# Editing a minibinder against NADH-quinone oxidoreductase subunit C

The target, NADH-quinone oxidoreductase subunit C from Mesoaciditogaceae: MADILDEIKSMDLKASRLGEWEFEVFTPKDRLASTLSYLKSKGFKAFMGLSCVDWIAEGNFELVYILQSYDLGLEAIVKTKIPRQRPVIESMGPLWKLCEVYEREMHEFFGIEFTGNPNLKPFFLENWLDIPPLRKDFDTLAFSEELFEFKEDETHGIESPKRIE

The starting binder, 82 residues long: SKEEEIARLEREIAELQDFYRQVQSKDPRKPDIYELLKNIPPSLPPPPKRFSSGYRLLFRIQQELRRKMVELFQLKIELARQ

Structure prediction before any mutation:
């Protein structure tokens, strides 16, 4: 682990140990592909998942790529931030085809665009009428009202209607 | 009945989605998730002791959401065929 952390830091990226067999790496989005490719070349061949943290106070989404090396017994947590206003990032499908499935989920749940992913069609929304997003600024009432009009127009559900009681 | 199972799955999915939003409202790297661990929805398997970070919890919630959404979709198809 120490050798991998030292090499990552020499690439001018932040990295730190999280535990005995876990470490994290922070990378700008335009260096994400090279960072993941490097870790894959070092034996992190198992893509375990992709999650998103909504840093609404910062105005950022943080994508969290989880990689494992069975031979090294290590887990790498690779993180990158993207603006919530224009949440666009390159697909990592060229590195792991399975990543496209998780990118589709992040697209459905957070509205993130993954350029180069051919399968960004909603899976659950296509088959379900009212799966709410996982964003922290989600207004359940506004979402419900937009959903009733959703089928006829492509609209963005970012209005905050007042409810009269 | 299938309608009762659908309703249960919809409640469990909503609980997991709400839990996901709660977990991401805390710093997932910090022990602040201890309060959230007291209120883990019953539909979520207990986390492995080896990985106790908030990142692992978020991913586990995603896995269970996917599993339940697939099951719910299959039930709705079966009901529609009746």
């Amino acid at each position: 682990m120490a050798d991998i952390l030292d090499e990552i830091k020499s690439m001018d990226l932040k990295a730190s140990r999280l535990g005995e067999w876990e470490f994290e790496v922070f990378t700008p989005k335009d260096r994400l592909a090279s960072t993941l490719s490097y870790l894959k070349s070092k034996g992190f061949k198992a893509f375990m998942g992709l999650s998103c943290v909504d840093w609404i106070a910062e105005g950022n989404f943080e994508l969290v790529y989880i990689l494992q090396s069975y031979d090294l017994g290590l887990e790498a947590i690779v993180k990158t931030k993207i603006p919530r206003q224009r949440p666009v990032i390159e697909s990592m499908g060229p590195l792991w085809k399975l990543c496209e499935v998780y990118e589709r989920e992040m697209h459905e749940f957070f509205g993130i665009e993954f350029t180069g992913n051919p399968n960004l069609k909603p899976f659950f929304l296509e088959n379900w009428l009212d799966i709410p997003p996982l964003r922290k600024d989600f207004d359940t009432l506004a979402f419900s009202e937009e959903l009733f009009e959703f089928k006829e127009d492509e609209t963005h559900g970012i209005e905050s209607p007042k409810r009269i009681e | 009945s299938k309608e009762e199972e659908i309703a249960r799955l919809e409640r469990e999915i909503a609980e997991l989605q709400d839990f996901y939003r709660q977990v991401q409202s805390k710093d997932p790297r910090k022990p602040d998730i201890y309060e959230l661990l007291k209120n883990i929805p019953p539909s979520l398997p207990p986390p492995p002791k080896r990985f106790s970070s908030g990142y692992r919890l978020l991913f586990r919630i995603q896995q269970e959401l996917r599993r339940k959404m697939v099951e719910l979709f299959q039930l709705k198809i079966e009901l529609a065929r009746q």

The site spanned the target's central strands, the helix carrying Y102 and E105, and the stretch from F124 onward. The binder approached it mainly with helices 1 and 3. Every structure and outcome here was computed, not measured.

## Round 1: R29E

For the R29E variant, predicted binding was about level with the start, so the edit was dropped. The binder's loop arginine had rested on target E24, near the like charge of target K79. In a shifted pose, glutamate lay against target W55. Reversing the charge was apparently not enough to help.

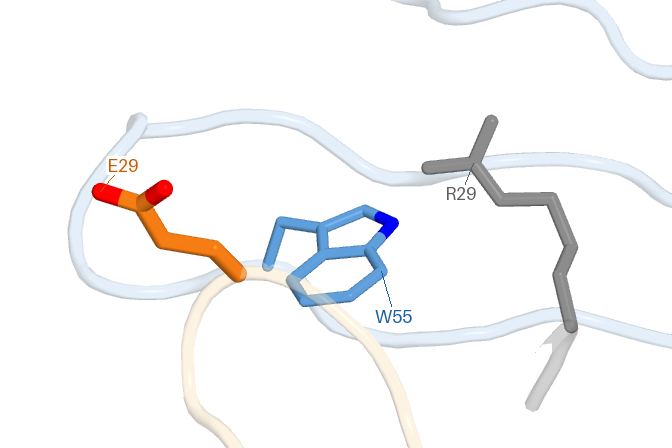
R29E near target W55, with the old binder laid onto the new pose, the old side chain gray, the new one orange and target residues blue. Each close-up shows one of several predicted models, with close polar atoms joined by dashes; the discussion ignores those that don't recur across predictions.

## Round 2: R29S+F51Y

R29S+F51Y outperformed the start in the prediction and was kept. Serine only grazed target L18, E24 and K79, while binder position 51 lost its packing on target W21 and E75. Removing the repulsion with K79 may have helped, but round 1 had done that without benefit, so the contacts leave the gain unexplained.

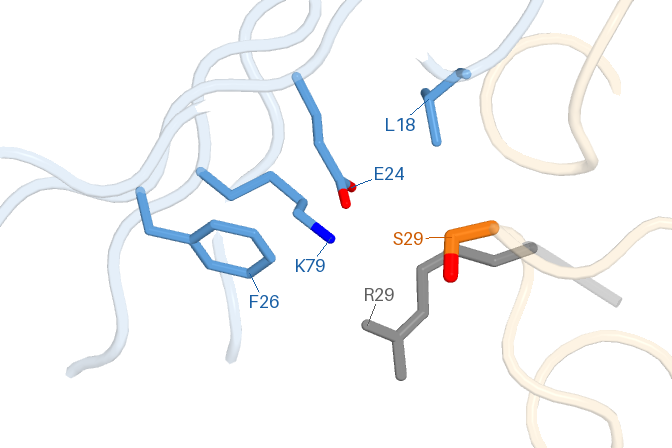
R29S with target L18, E24, F26 and K79.

## Round 3: Y55F+F59S

The computed effect of Y55F+F59S on binding was negative, and the pair was discarded. Binder Y55 had packed on target V64, I77 and K79 and hydrogen-bonded to K79, while binder F59 had covered target G49 and Y102. The variant could not be placed reliably. Losing either the hydroxyl at 55 or the ring at 59 might have been responsible.

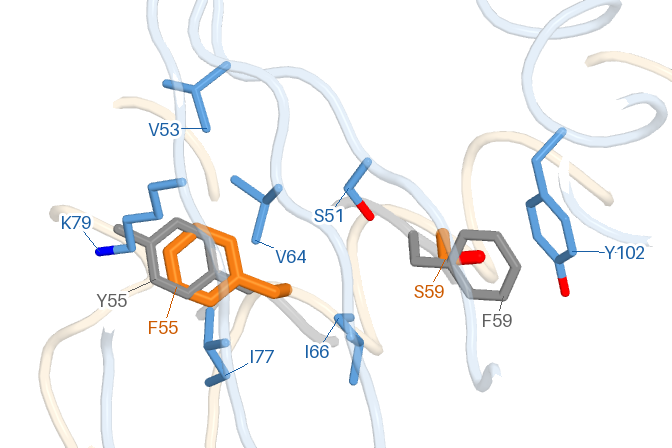
Y55F+F59S with target S51, V64, I77, K79 and Y102.

## Round 4: Q24H

For Q24H, the model expected binding to fall sharply, and glutamine stayed. It had hydrogen-bonded to the backbone of target D54 and packed on D54 and K136. With histidine, the pose was uncertain. A rigid ring probably could not reproduce the reach and geometry of the flexible amide.

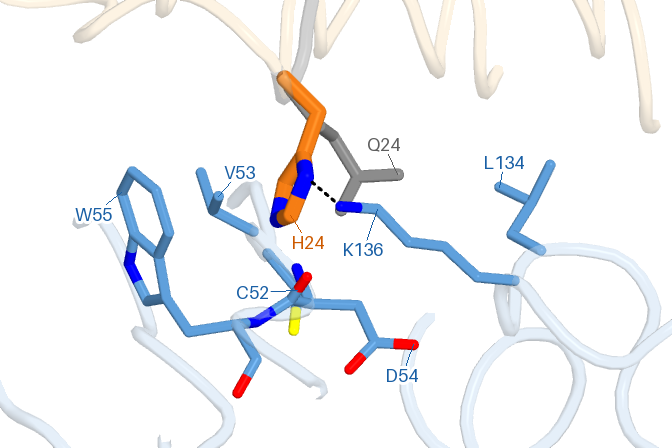
Q24H with target V53, D54 and K136.

## Round 5: A14T+L72Y

After A14T+L72Y, the binder showed roughly the same predicted affinity as the best design so far, and neither edit was kept. Threonine brushed target T140, as alanine had. Tyrosine gave the previously unengaged position 72 a hydrogen bond to target S144, and binder F73 reached target F124. Extra contacts did not guarantee a gain.

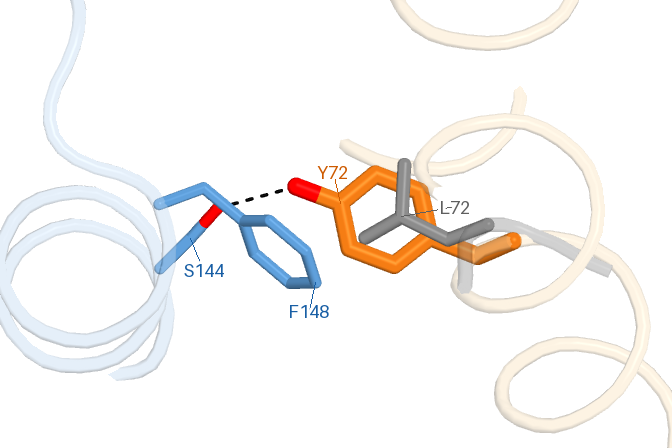
L72Y with target S144 and F148.

## Round 6: E10Q+Q63R

E10Q+Q63R was expected to raise affinity, and both edits were carried forward. Binder position 63, previously without a steady partner, now packed on target Y102 and formed a salt bridge with E105. Arginine's long, positive side chain plausibly suited this aromatic and acidic pair.

Binder position 10 went from skimming target S144 to packing on F148. The pose also shifted, bringing binder S53 to target E22 and binder F73 to target F124, so neither edit could claim sole credit.

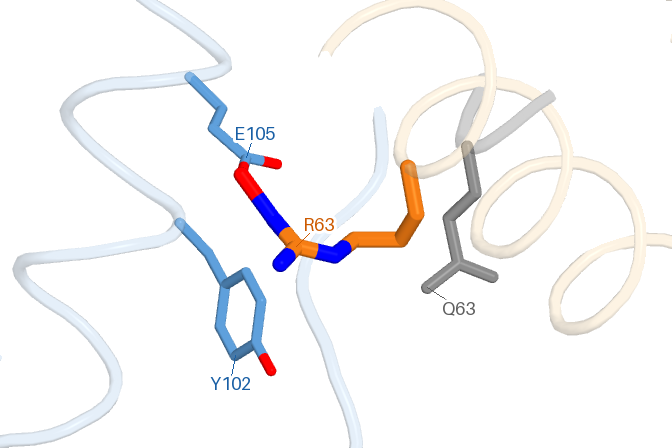
Q63R with target Y102 and E105.

## Round 7: M69R+A80L

With M69R+A80L, predicted binding was far weaker than in the best design so far, so the pair was dropped. Methionine had lightly touched target F109 and P133. Arginine packed on target F109 and F124, putting a charge in greasy surroundings, which may have been costly. Position 80 had no steady contact before or after. The pose moved, and binder S53 lost its hydrogen bonds to target E22.

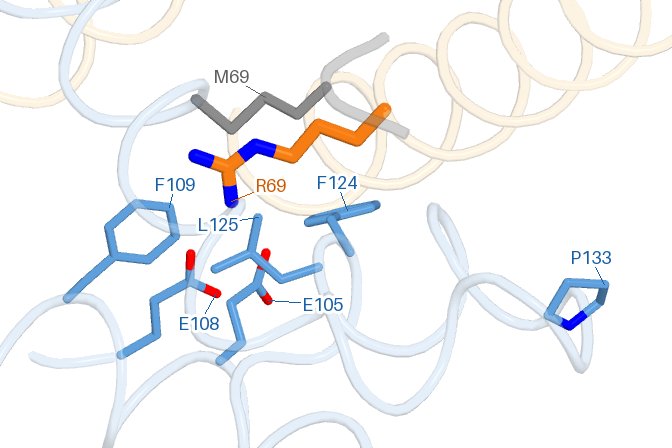
M69R with target F109, F124 and P133.

## Round 8: K76I+A80R

K76I+A80R underperformed the best design so far in the prediction and was set aside. Isoleucine packed on target L147, as lysine had. Arginine added packing and backbone hydrogen bonds at target F150 and K151, but binder S53 lost its backbone bond to target E22. The local contacts did not explain the decline.

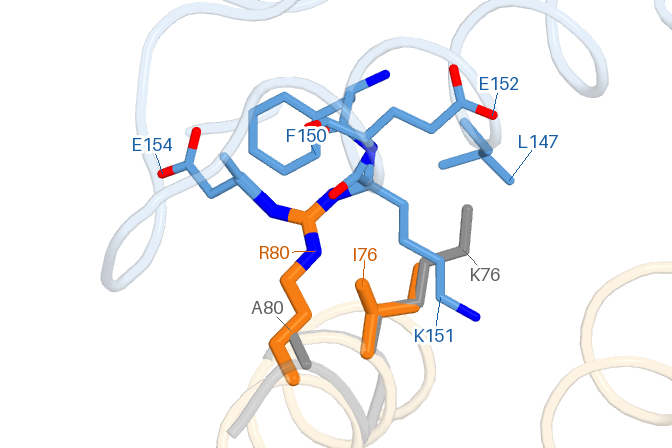
K76I+A80R with target L147, F150 and K151, the old binder laid onto the new pose.

## Round 9: R56H+R63K

The modelled effect of R56H+R63K on binding was negative, and both arginines stayed. Binder R56 had packed on target M48, I66 and E75, with a salt bridge to E75. Histidine kept only packing and a hydrogen bond at E75. In the shifted pose, lysine at 63 held neither target Y102 nor E105, suggesting that charge alone could not replace arginine's reach and flat tip.

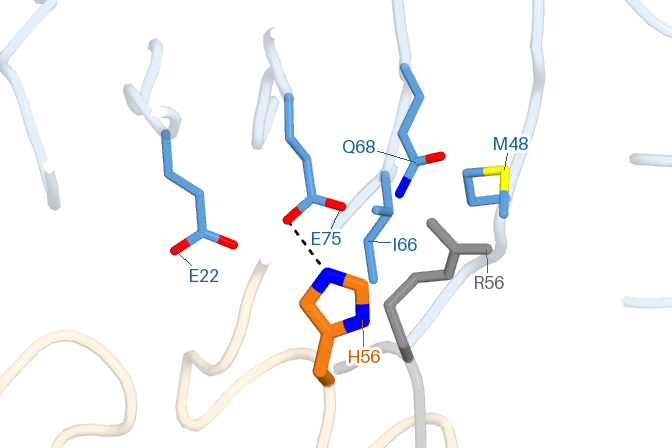
R56H with target M48, I66 and E75.

## Round 10: Q17L+L36I+F59H

For Q17L+L36I+F59H, the model expected binding to rise, and all three edits were kept. Where glutamine had grazed target F138 and T140, leucine packed on both, plus P133 and L134, a natural fit for a largely nonpolar patch. Histidine retained a ring against target G49, L50 and Y102, giving up I66 but hydrogen-bonding to the L50 backbone.

Position 36 made no steady contact either way. As the pose shifted, helix 1 gained packing on target F143 and S144. The individual contributions could not be separated.

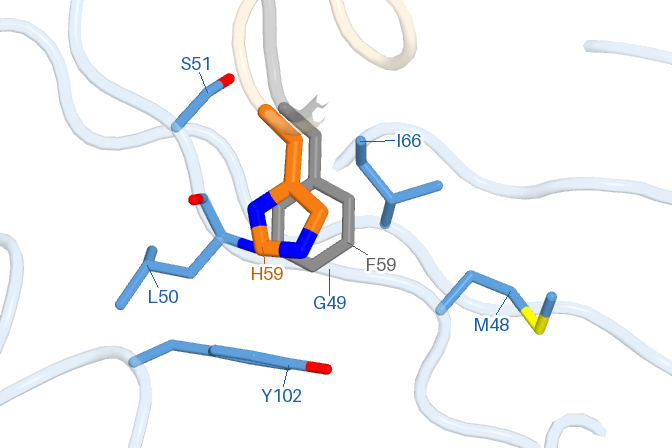
F59H with target G49, L50, I66 and Y102.

## Round 11: Y55M+L72H

After Y55M+L72H, the binder showed a large loss in predicted affinity, and the pair was discarded. Methionine packed on target V64 and I66, but lacked tyrosine's contacts with I77 and K79, including the hydrogen bond. Binder L72 had by now settled on target W128, a contact histidine lost. Either change could have mattered.

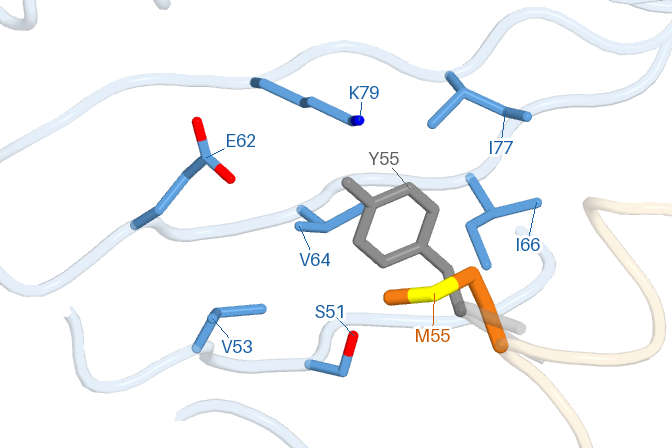
Y55M with target V64, I66, I77 and K79.

## Round 12: Y20P+Y55S

Y20P+Y55S was expected to lower affinity greatly and was not kept. Binder Y20 had hydrogen-bonded to the backbone of target C52 and packed on F110 and L134. No dependable pose emerged. Proline removed that ring and hydroxyl and may have distorted helix 1, while serine was probably too small to span target V64, I77 and K79.

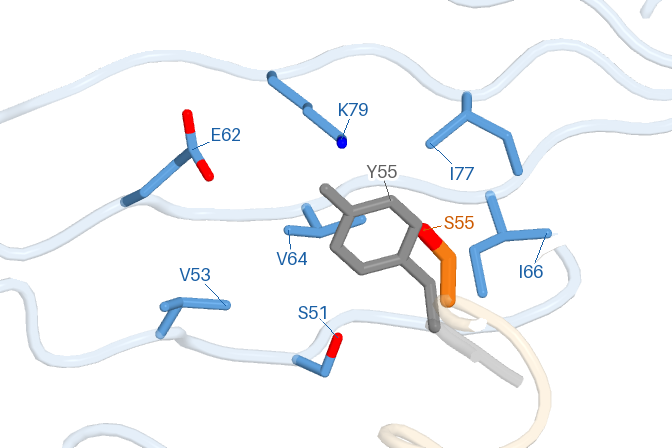
Y55S with target V64, I77 and K79.

## Round 13: L17E+Y20M

For the L17E+Y20M variant, predicted binding was much weaker than in the best design so far, which stayed in place. Glutamate traded leucine's broad packing for a hydrogen bond to target T140, and methionine found no steady partner. The pose changed, and helix 1 lost its packing on target F143 and S144. New contacts from helix 3 evidently did not compensate.

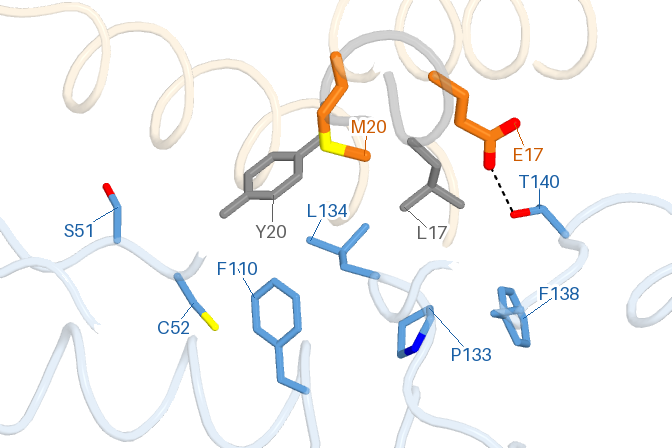
L17E+Y20M with target C52, F110, P133, L134, F138 and T140.

## Round 14: R21D+R56Q

R21D+R56Q fell short of the best design so far in the prediction and was dropped. Binder R21 had hydrogen-bonded to the backbone of target R135, K136 and F138. Aspartate, short and unable to donate such bonds, merely brushed K136. Glutamine at 56 still touched target I66 and hydrogen-bonded to E75 but, like histidine earlier, gave up the salt bridge.

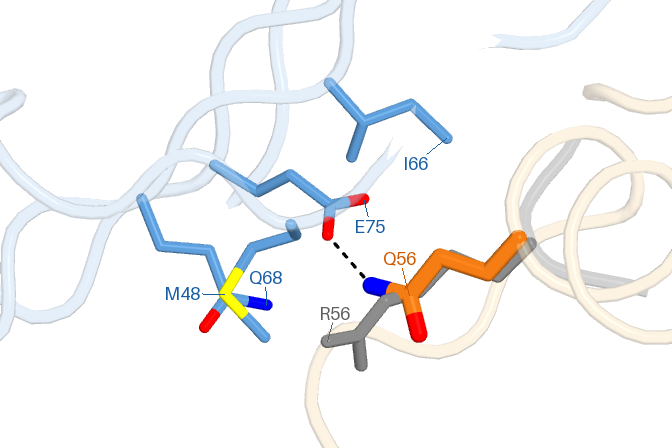
R56Q with target I66 and E75.

## Round 15: I40L

The computed effect of I40L on binding was positive, and it was kept. Neither residue at this loop position contacted the target steadily. Elsewhere, binder Y51 gained packing on target E22 while binder S52 lost a hydrogen bond to it. Any benefit was presumably indirect, and the contacts did not explain it.

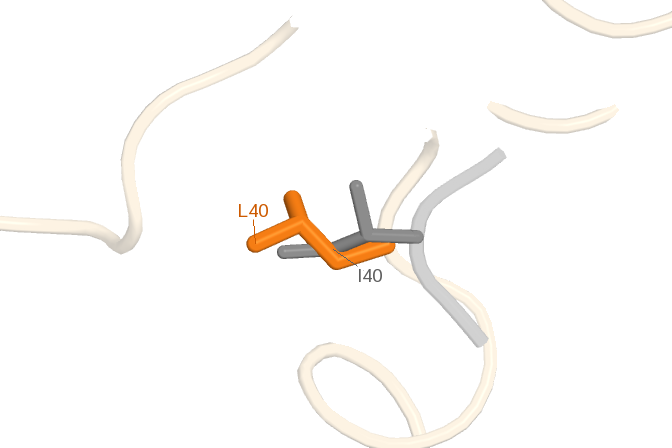
I40L, with no target residue close enough to be drawn.

## The final design

The best design overall combined E10Q+Q17L+R29S+L36I+I40L+F51Y+F59H+Q63R. Its predicted binding was far better than the start's, with a confidently modelled interface.

Final sequence: SKEEEIARLQREIAELLDFYRQVQSKDPSKPDIYEILKNLPPSLPPPPKRYSSGYRLLHRIQRELRRKMVELFQLKIELARQ

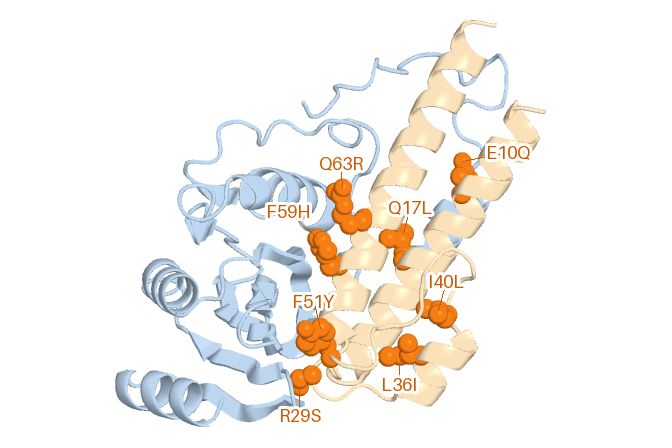
The final complex, with the target pale blue, the binder pale orange and side chains that differ from the start as orange spheres.

## What this target wants

On binder helix 1, the predictions favored leucine at 17 for the patch around target L134 and F138, and side chains that could hydrogen-bond to the target's backbone: Y20 to C52, R21 to the loop around K136, and Q24 to D54.

On helix 3, they favored tyrosine at 55 against target V64, I77 and K79, and a ring at 59 over target G49 and Y102, with histidine adding a backbone bond. Arginines at 56 and 63 paired with target E75 and E105. Binder M69, L72 and F73 supplied nonpolar packing around target F124, L125 and W128.

The predictions argued against histidine at 24, charge at 17 or 69, and replacing those tyrosines or arginines. Most of these lessons came from combined edits, so the evidence for any one position is less certain, with Q24 the clearest case.